Reading a designed interface on a VapC ribonuclease

The most distinctive feature of this site is a tryptophan on the target's surface: a broad, flat, greasy side chain with acidic residues close by. A binder here has to cover the aromatic ring and also satisfy the charges around it. The target is ribonuclease VapC from an actinomycete, the toxin half of a toxin–antitoxin pair. The binder is a small protein of 68 residues, built mainly from two helices. Every structure and every outcome described here comes from computer prediction, not from an experiment, so whether any of these designs really binds is unknown.

Target, VapC: MTTSGPTTFVDTNVLVYAHDKGQGERSDIAESILRSLWESDTGIVSTQVLQEFYAEVTKKLNPPMPPAEARDLVIQYGPWCTQDTDLQLLVSASRLHQDHQVSWRDALIIEAALRSGASTLLTEDLHHGRIFGTLTVRDPFRPAR
Binder, starting design: SEPLKRAQREQSKELFRPRVRLRRVEEALEADGGGERAGELKAEIAALRAEIEELKRIVAALYDALQQ

Computed backbone of the complex, before any changes:
Amino acid sequence: MTTSGPTTFVDTNVLVYAHDKGQGERSDIAESILRSLWESDTGIVSTQVLQEFYAEVTKKLNPPMPPAEARDLVIQYGPWCTQDTDLQLLVSASRLHQDHQVSWRDALIIEAALRSGASTLLTEDLHHGRIFGTLTVRDPFRPAR
Amino acid sequence: SEPLKRAQREQSKELFRPRVRLRRVEEALEADGGGERAGELKAEIAALRAEIEELKRIVAALYDALQQ
Repeated sequence: MTTSGPTTFVDTNVLVYAHDKGQGERSDIAESILRSLWESDTGIVSTQVLQEFYAEVTKKLNPPMPPAEARDLVIQYGPWCTQDTDLQLLVSASRLHQDHQVSWRDALIIEAALRSGASTLLTEDLHHGRIFGTLTVRDPFRPAR
Repeated sequence: SEPLKRAQREQSKELFRPRVRLRRVEEALEADGGGERAGELKAEIAALRAEIEELKRIVAALYDALQQ
């Protein structure tokens, strides 16, 4: 029997903010969260997150990240990358898409997070506090009350 | 492959800290505007870049070994 602390699935934009100096406070928040996940060994991503990360940082950052640096980061996050997009994921995500009023892209991310066993999905793209089975969505950028 | 995966995880984790520190020192150099601390900050940047490059080589080698 293996016991581990709760794990956190990190969506693409949170990963991008951590590596984008131009985002100020959001960059600092994301960086602090990723540092904590590295220290506690509880971060998870999917190949879809890493694909989107590469595309975003090489095209939309100002200045754009050099491809070699983006590749180095993809490799660095390899230990967190436990989920591939396979046929089973597509079928499961299609049911989520049908039943839960989320975009196809979001359904794929949610299913990857569920399959990974994560308790938390960090993203700004879904409603904070929304629950999908055992997974809770958290927006790390929402203002404190 | 378990020892290699553990090494990959540990070395990838070790790379995060100097990357963060480098970013902070680069920000401090910009804020200094070529002032009295510029030499110290530039020396620290060079040292951090060397550390990062060595860690990147290690992480890449571990990744390559895991593809075997």

The tryptophan is W38 of the target. In the starting design, S12, K13 and F16 of the binder's first helix lie against it, and F16 also reaches the target's L34 and R35. Towards the start of that helix, Q8 and R9 meet P79, and R9 forms a salt bridge with D41. S12 hydrogen-bonds with Q76 through both its backbone and its side chain. Further along, R17 pairs with E39, while R23 and R24 pair with D28 and E31. The second helix contributes less: K56 forms a salt bridge with D72, and Y63 rests on I75. Each candidate below changes one or two binder residues of the working design, which at first is this starting design.

The first candidate is Q8F. Q8 sits near the start of helix 1, and its only target contact is with P79. The swap brings a predicted gain, and Q8F joins the working design. F8 now touches I75 and G78 as well as P79. A likely reason is that a large aromatic ring suits this mostly nonpolar patch better than a polar amide does.

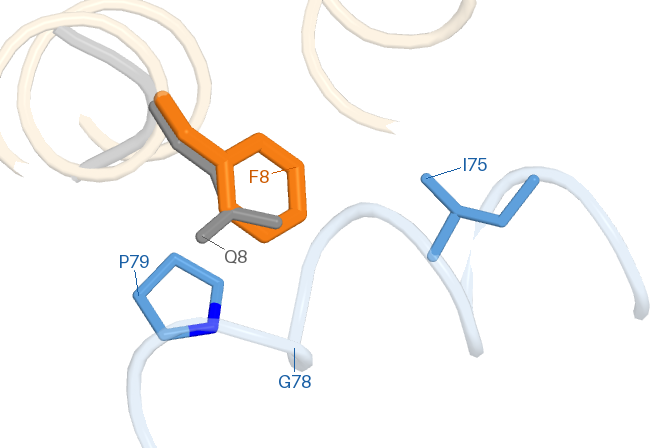
Q8F beside the target's I75, G78 and P79, with the old side chain in gray, the new one in orange and the target's residues in blue. The close-ups each come from a single predicted structure, whose polar contacts are dashed; the text follows the consensus of the predictions, so the two can differ.

The next candidate pairs K13E with F16Y, both on helix 1. K13 lies along W38 and E39; F16 is buried against L34, R35 and W38. Predicted binding is far weaker, and the working design stays as it was. Y16 keeps all of F16's contacts, while E13 keeps W38 but no longer touches E39. Placing a negative charge near an acidic residue may be part of the problem, but the two swaps came together, so the loss can't be assigned to either one.

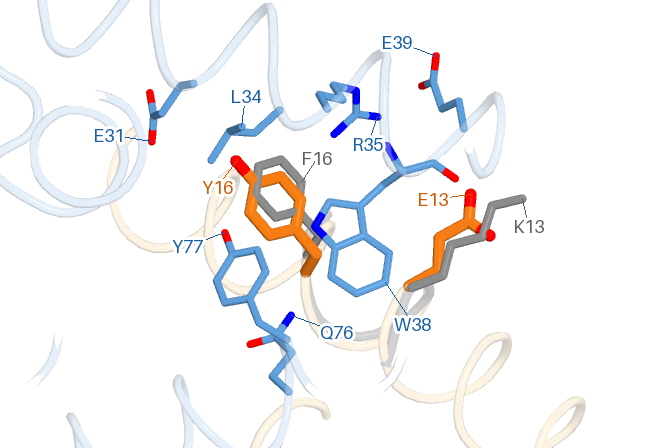
K13E and F16Y near the target's L34, R35, W38 and E39.

Now F8 is changed again, to tyrosine, together with K42E on helix 2. F8 touches I75, G78 and P79; K42 has no steady contact with the target. This candidate scores above the working design and replaces it. Y8 keeps the three contacts of F8, and its side chain adds a hydrogen bond to the backbone of I75. That bond is a plausible source of the gain, since tyrosine is phenylalanine plus a hydroxyl group. E42 still touches nothing on the target, but its share in the result is untested.

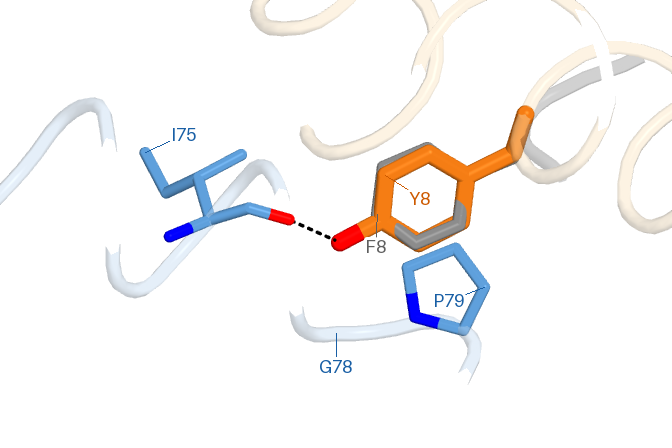
F8Y beside the target's I75, G78 and P79.

E10R reverses a charge on helix 1, at a position with no steady target contact. The swap is predicted to be harmless: the candidate scores level with the working design, which is kept. R10 finds no steady partner either, which fits the lack of any clear effect.

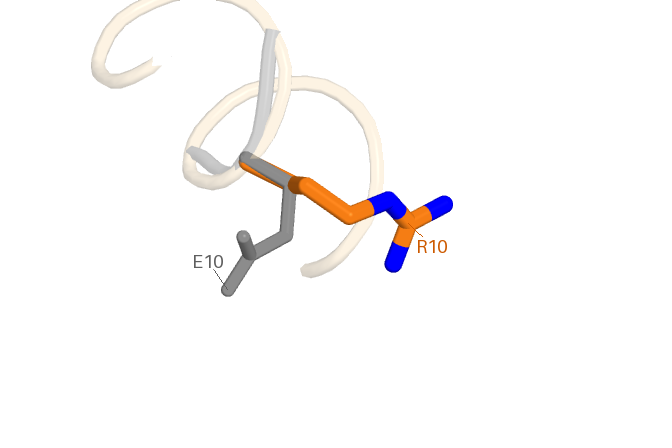
E10R on the binder's first helix, with no target residue close enough to be drawn.

K13I returns to the position beside the tryptophan, this time alone. In the working design K13 lies against W38. Replacing it with isoleucine is predicted to be very harmful, and the swap is dropped. I13 still touches W38, so lost contact with the ring doesn't explain the fall. What has gone is the positive charge, and with the target's E39 and D41 nearby, that is the likelier reason.

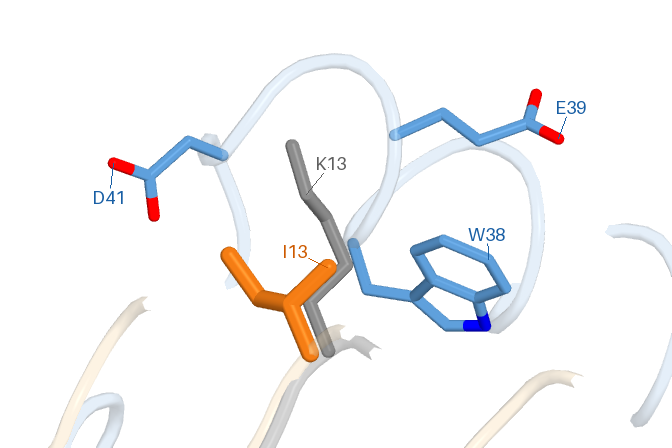
K13I near the target's W38, E39 and D41.

Y8M comes with K56D. Y8 touches I75, G78 and P79 and hydrogen-bonds to the backbone of I75; K56, on helix 2, forms a salt bridge with D72. Predicted affinity decreases, and neither swap is carried forward. M8 keeps I75 and P79 but loses G78 and the hydrogen bond. D56 now sets a negative charge beside the negative D72. Elsewhere, R23 loses its contacts with S27 and E31. Both swaps give up polar or charged partners, which may explain the loss, though their shares can't be separated.

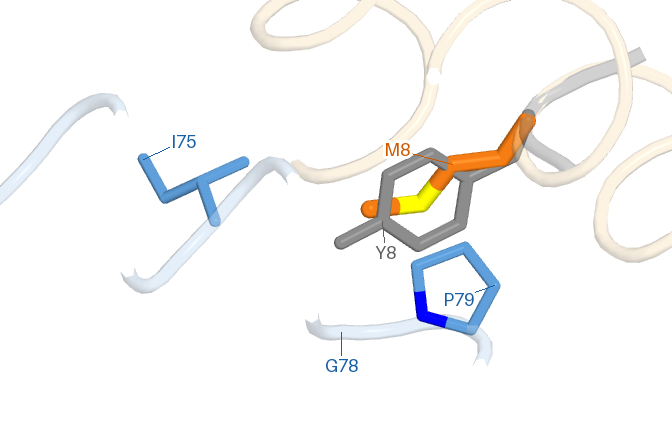
Y8M beside the target's I75, G78 and P79.

Two tyrosines arrive together in R9Y/V20Y. R9 pairs with D41 and touches P79, while V20, further along helix 1, rests on E31. The result is a predicted loss, and the working design is unchanged. Y9 keeps P79 but has no salt bridge with D41. Y20 touches both E31 and R35. S12 also loses W38 and both of its hydrogen bonds with Q76, although F16 gains contact with Q76 and Y77. The lost polar contacts probably outweigh the added aromatic surface, but which tyrosine is responsible remains open.

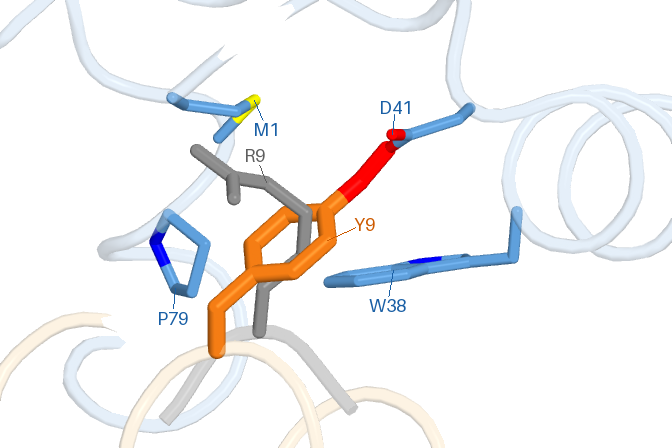
R9Y near the target's M1, W38, D41 and P79.

K13R keeps the positive charge at position 13 but changes the shape of the side chain. K13 lies against W38, as before. This candidate comes out about even with the working design, which stays in place. R13 keeps the contact with W38. Set beside the isoleucine result, this suggests that a long, positively charged side chain matters here more than lysine in particular.

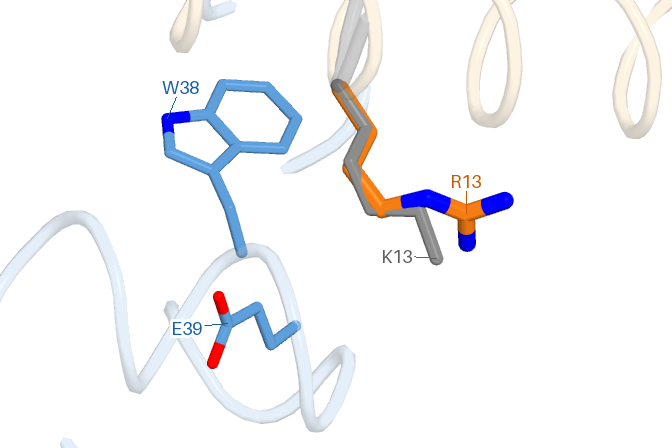
K13R near the target's W38 and E39.

S12D/R19I changes two residues that both deal with Q76. S12 touches W38, Q76 and P79 and has its two hydrogen bonds with Q76; R19 rests on L73 and hydrogen-bonds to Q76. Predicted binding is much weaker, and both swaps are discarded. The model can't place this binder on the target with any certainty, so there are no new contacts to read. Aspartate adds a negative charge and isoleucine removes a positive one on a target rich in acidic residues, which may contribute, but the two effects can't be told apart.

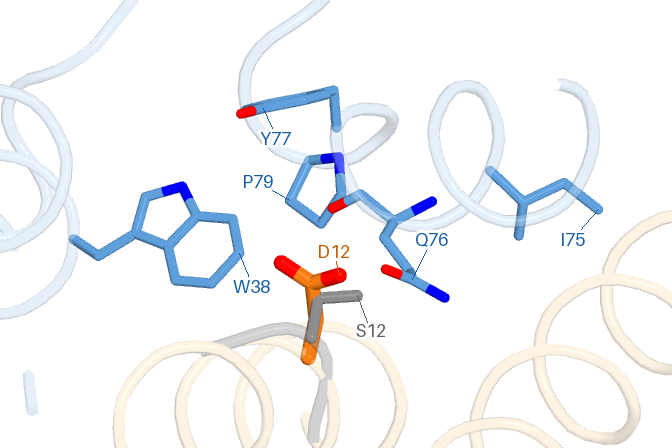
S12D near the target's W38, Q76 and P79.

P18V and E40A are both made at positions without steady target contacts, P18 within helix 1 and E40 in helix 2. The pair is predicted to be helpful, and both swaps enter the working design. V18 and A40 still don't touch the target. Elsewhere, K13 gains a side-chain hydrogen bond to the backbone of W38 and a salt bridge with D41, while E10 comes close to D41, a pairing of like charges. Valine fits within a helix more easily than proline, so a better-formed helix 1 may hold K13 in a better place. That is only an inference, and E40A may share the credit.

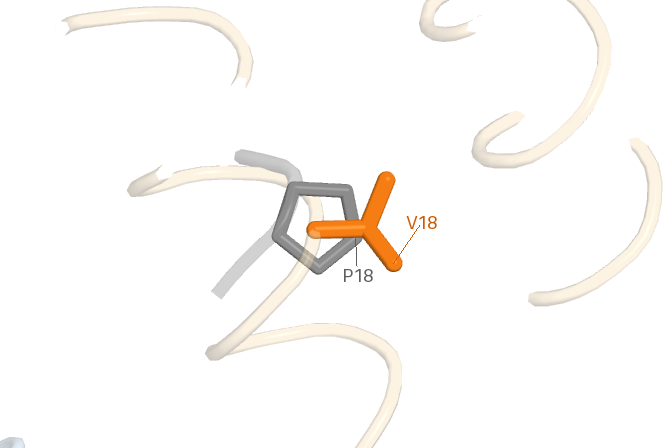
P18V within the binder's first helix, with no target residue close enough to be drawn.

S12N/R24Y follows. S12 still has its contacts with W38, Q76 and P79 and both hydrogen bonds with Q76. R24, near the far end of helix 1, now forms a salt bridge with E31 and sits close to R35, which has the same charge. The candidate scores below the working design and is set aside. N12 keeps the three contacts and the backbone hydrogen bond to Q76, but loses the one made by the side chain. Y24 has no steady contact at all. Either loss could matter, and this pair doesn't separate them.

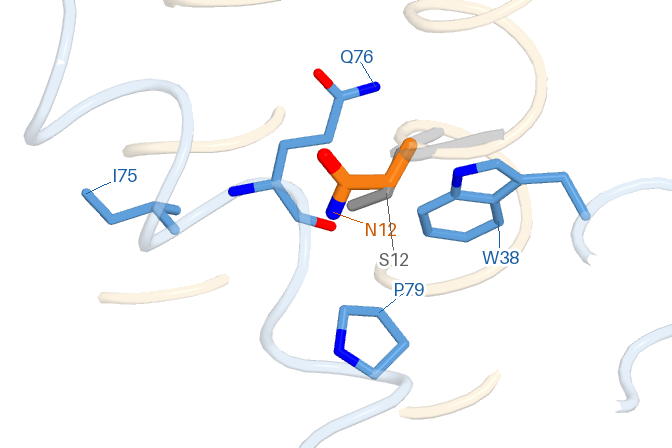
S12N near the target's W38, Q76 and P79.

R6V/R19H removes two arginines from helix 1. R6 only grazes M1. R19 is better connected: a salt bridge with E69, contact with L73 and a hydrogen bond to Q76. Even so, predicted affinity holds about level, and the working design is kept. V6 and H19 have no steady target contacts, and S12 loses its touch on P79. The contacts don't explain why so much can go at so little predicted cost.

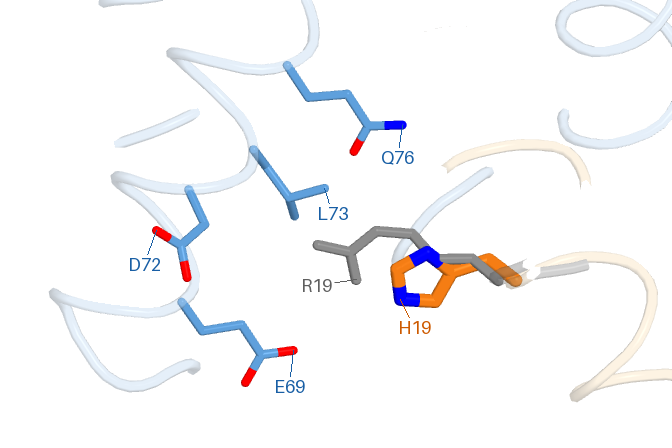
R19H near the target's E69, D72, L73 and Q76.

G39E replaces a glycine near the start of helix 2, where G39 has no steady target contact. It makes no clear difference to the prediction and isn't adopted. E39 of the binder, not to be confused with the target's own E39, also touches nothing on the target, so a neutral result is unsurprising.

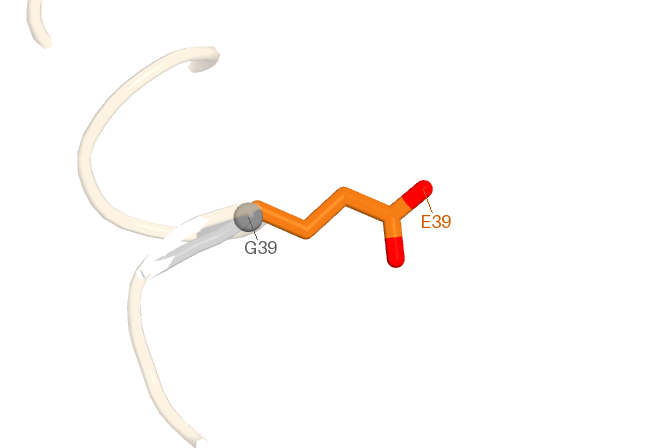
G39E on the binder's second helix, with no target residue close enough to be drawn.

V59F enlarges a side chain on helix 2. V59 makes only passing contact with I75 and Q76. The swap is predicted to be very harmful, and the working design stays. F59 actually rests more firmly on I75 and Q76, and R23 and R24 gain polar contacts with A18 and D28. Against that, S12 loses its backbone hydrogen bond to Q76, and K13 loses its bond to the backbone of W38. Phenylalanine may simply be too large here and disturb its neighbors, though the contacts alone don't account for so large a drop.

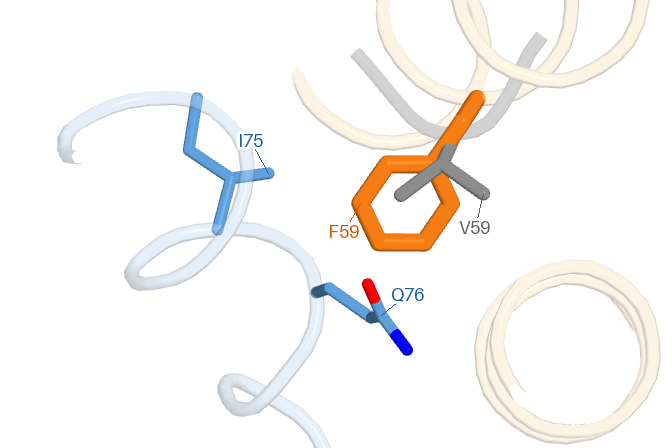
V59F beside the target's I75 and Q76.

R24H tests position 24 alone. R24 pairs with E31 and sits near the like-charged R35. Predicted binding is about as strong as before, and the arginine is retained. H24 replaces the salt bridge with a hydrogen bond to E31, so a polar link to that residue survives, which may be why little changes.

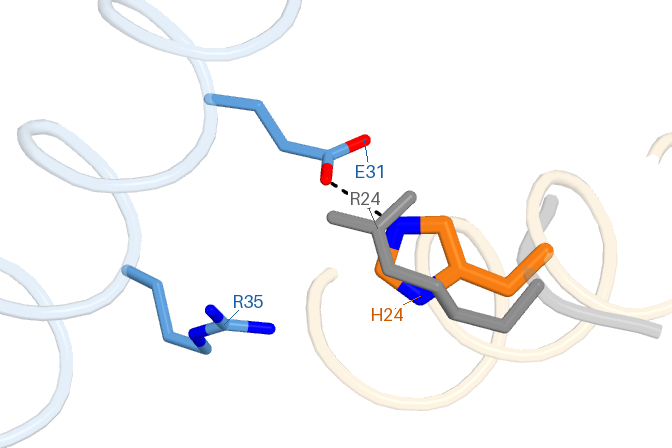
R24H near the target's E31 and R35.

R9H/R24N touches two arginines. R9 has its salt bridge with D41 and its contact with P79; R24 again pairs with E31 beside R35. The candidate matches the working design without improving on it, and so isn't carried forward. H9 hydrogen-bonds to D41 and touches W38 as well as P79. N24 has no steady contact, while R23 gains a hydrogen bond to the backbone of A18. Histidine's continued link to D41 may help offset the lost salt bridge.

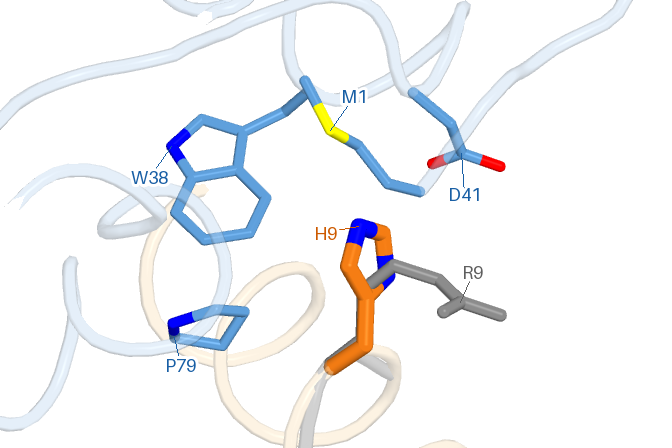
R9H near the target's W38, D41 and P79.

R19E reverses the charge at position 19, where R19 pairs with E69, touches L73 and hydrogen-bonds to Q76. It too is predicted to be harmless, and R19 stays. E19 keeps the hydrogen bond to Q76 but loses the other two contacts. A negative charge in place of the partner of E69 might be expected to hurt, and the contacts don't show why it doesn't.

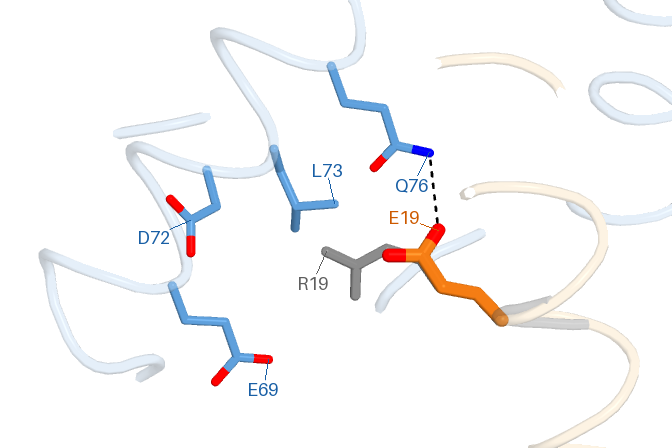
R19E near the target's E69, D72, L73 and Q76.

The best design overall is therefore the one that came out of P18V/E40A. It differs from the start by Q8Y, P18V, E40A and K42E, and its predicted binding is far stronger than the starting design's.

Binder, final design: SEPLKRAYREQSKELFRVRVRLRRVEEALEADGGGERAGALEAEIAALRAEIEELKRIVAALYDALQQ

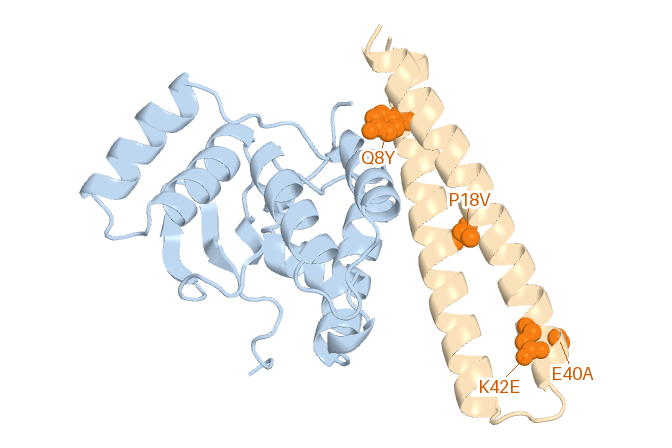
The whole final complex, with the target in pale blue, the binder in pale orange and the side chains that differ from the start as orange spheres.

What does this target want from a binder? Most of the interface lies along helix 1, and the clearest lesson is at position 13. Beside W38, E39 and D41, the predictions favor a long, positively charged side chain: lysine and arginine do equally well, isoleucine does far worse, and glutamate was part of a pair that failed badly.

At position 8, against I75, G78 and P79, they favor an aromatic ring. Phenylalanine improves on glutamine by itself. Tyrosine, with its added hydrogen bond, looks better still, though it arrived with K42E. At position 12, the small, polar serine is the safest choice, since both replacements came in weaker pairs. At position 9, something that can bond with D41 seems preferable: histidine held level, while tyrosine was in a losing pair.

Positions 19 and 24 are more forgiving than their contacts suggest, although R19I and R24Y each belonged to a losing pair. On helix 2, the predictions favor leaving V59 small and keeping K56 positive opposite D72, the latter with some doubt because K56D was never tried alone. F16, R17 and R23 make prominent contacts, but F16 was changed only alongside K13, and the other two never were, so their importance is inferred. The general cautions are to avoid placing negative charge near the target's acidic residues without testing it, and not to assume that more contact means stronger predicted binding.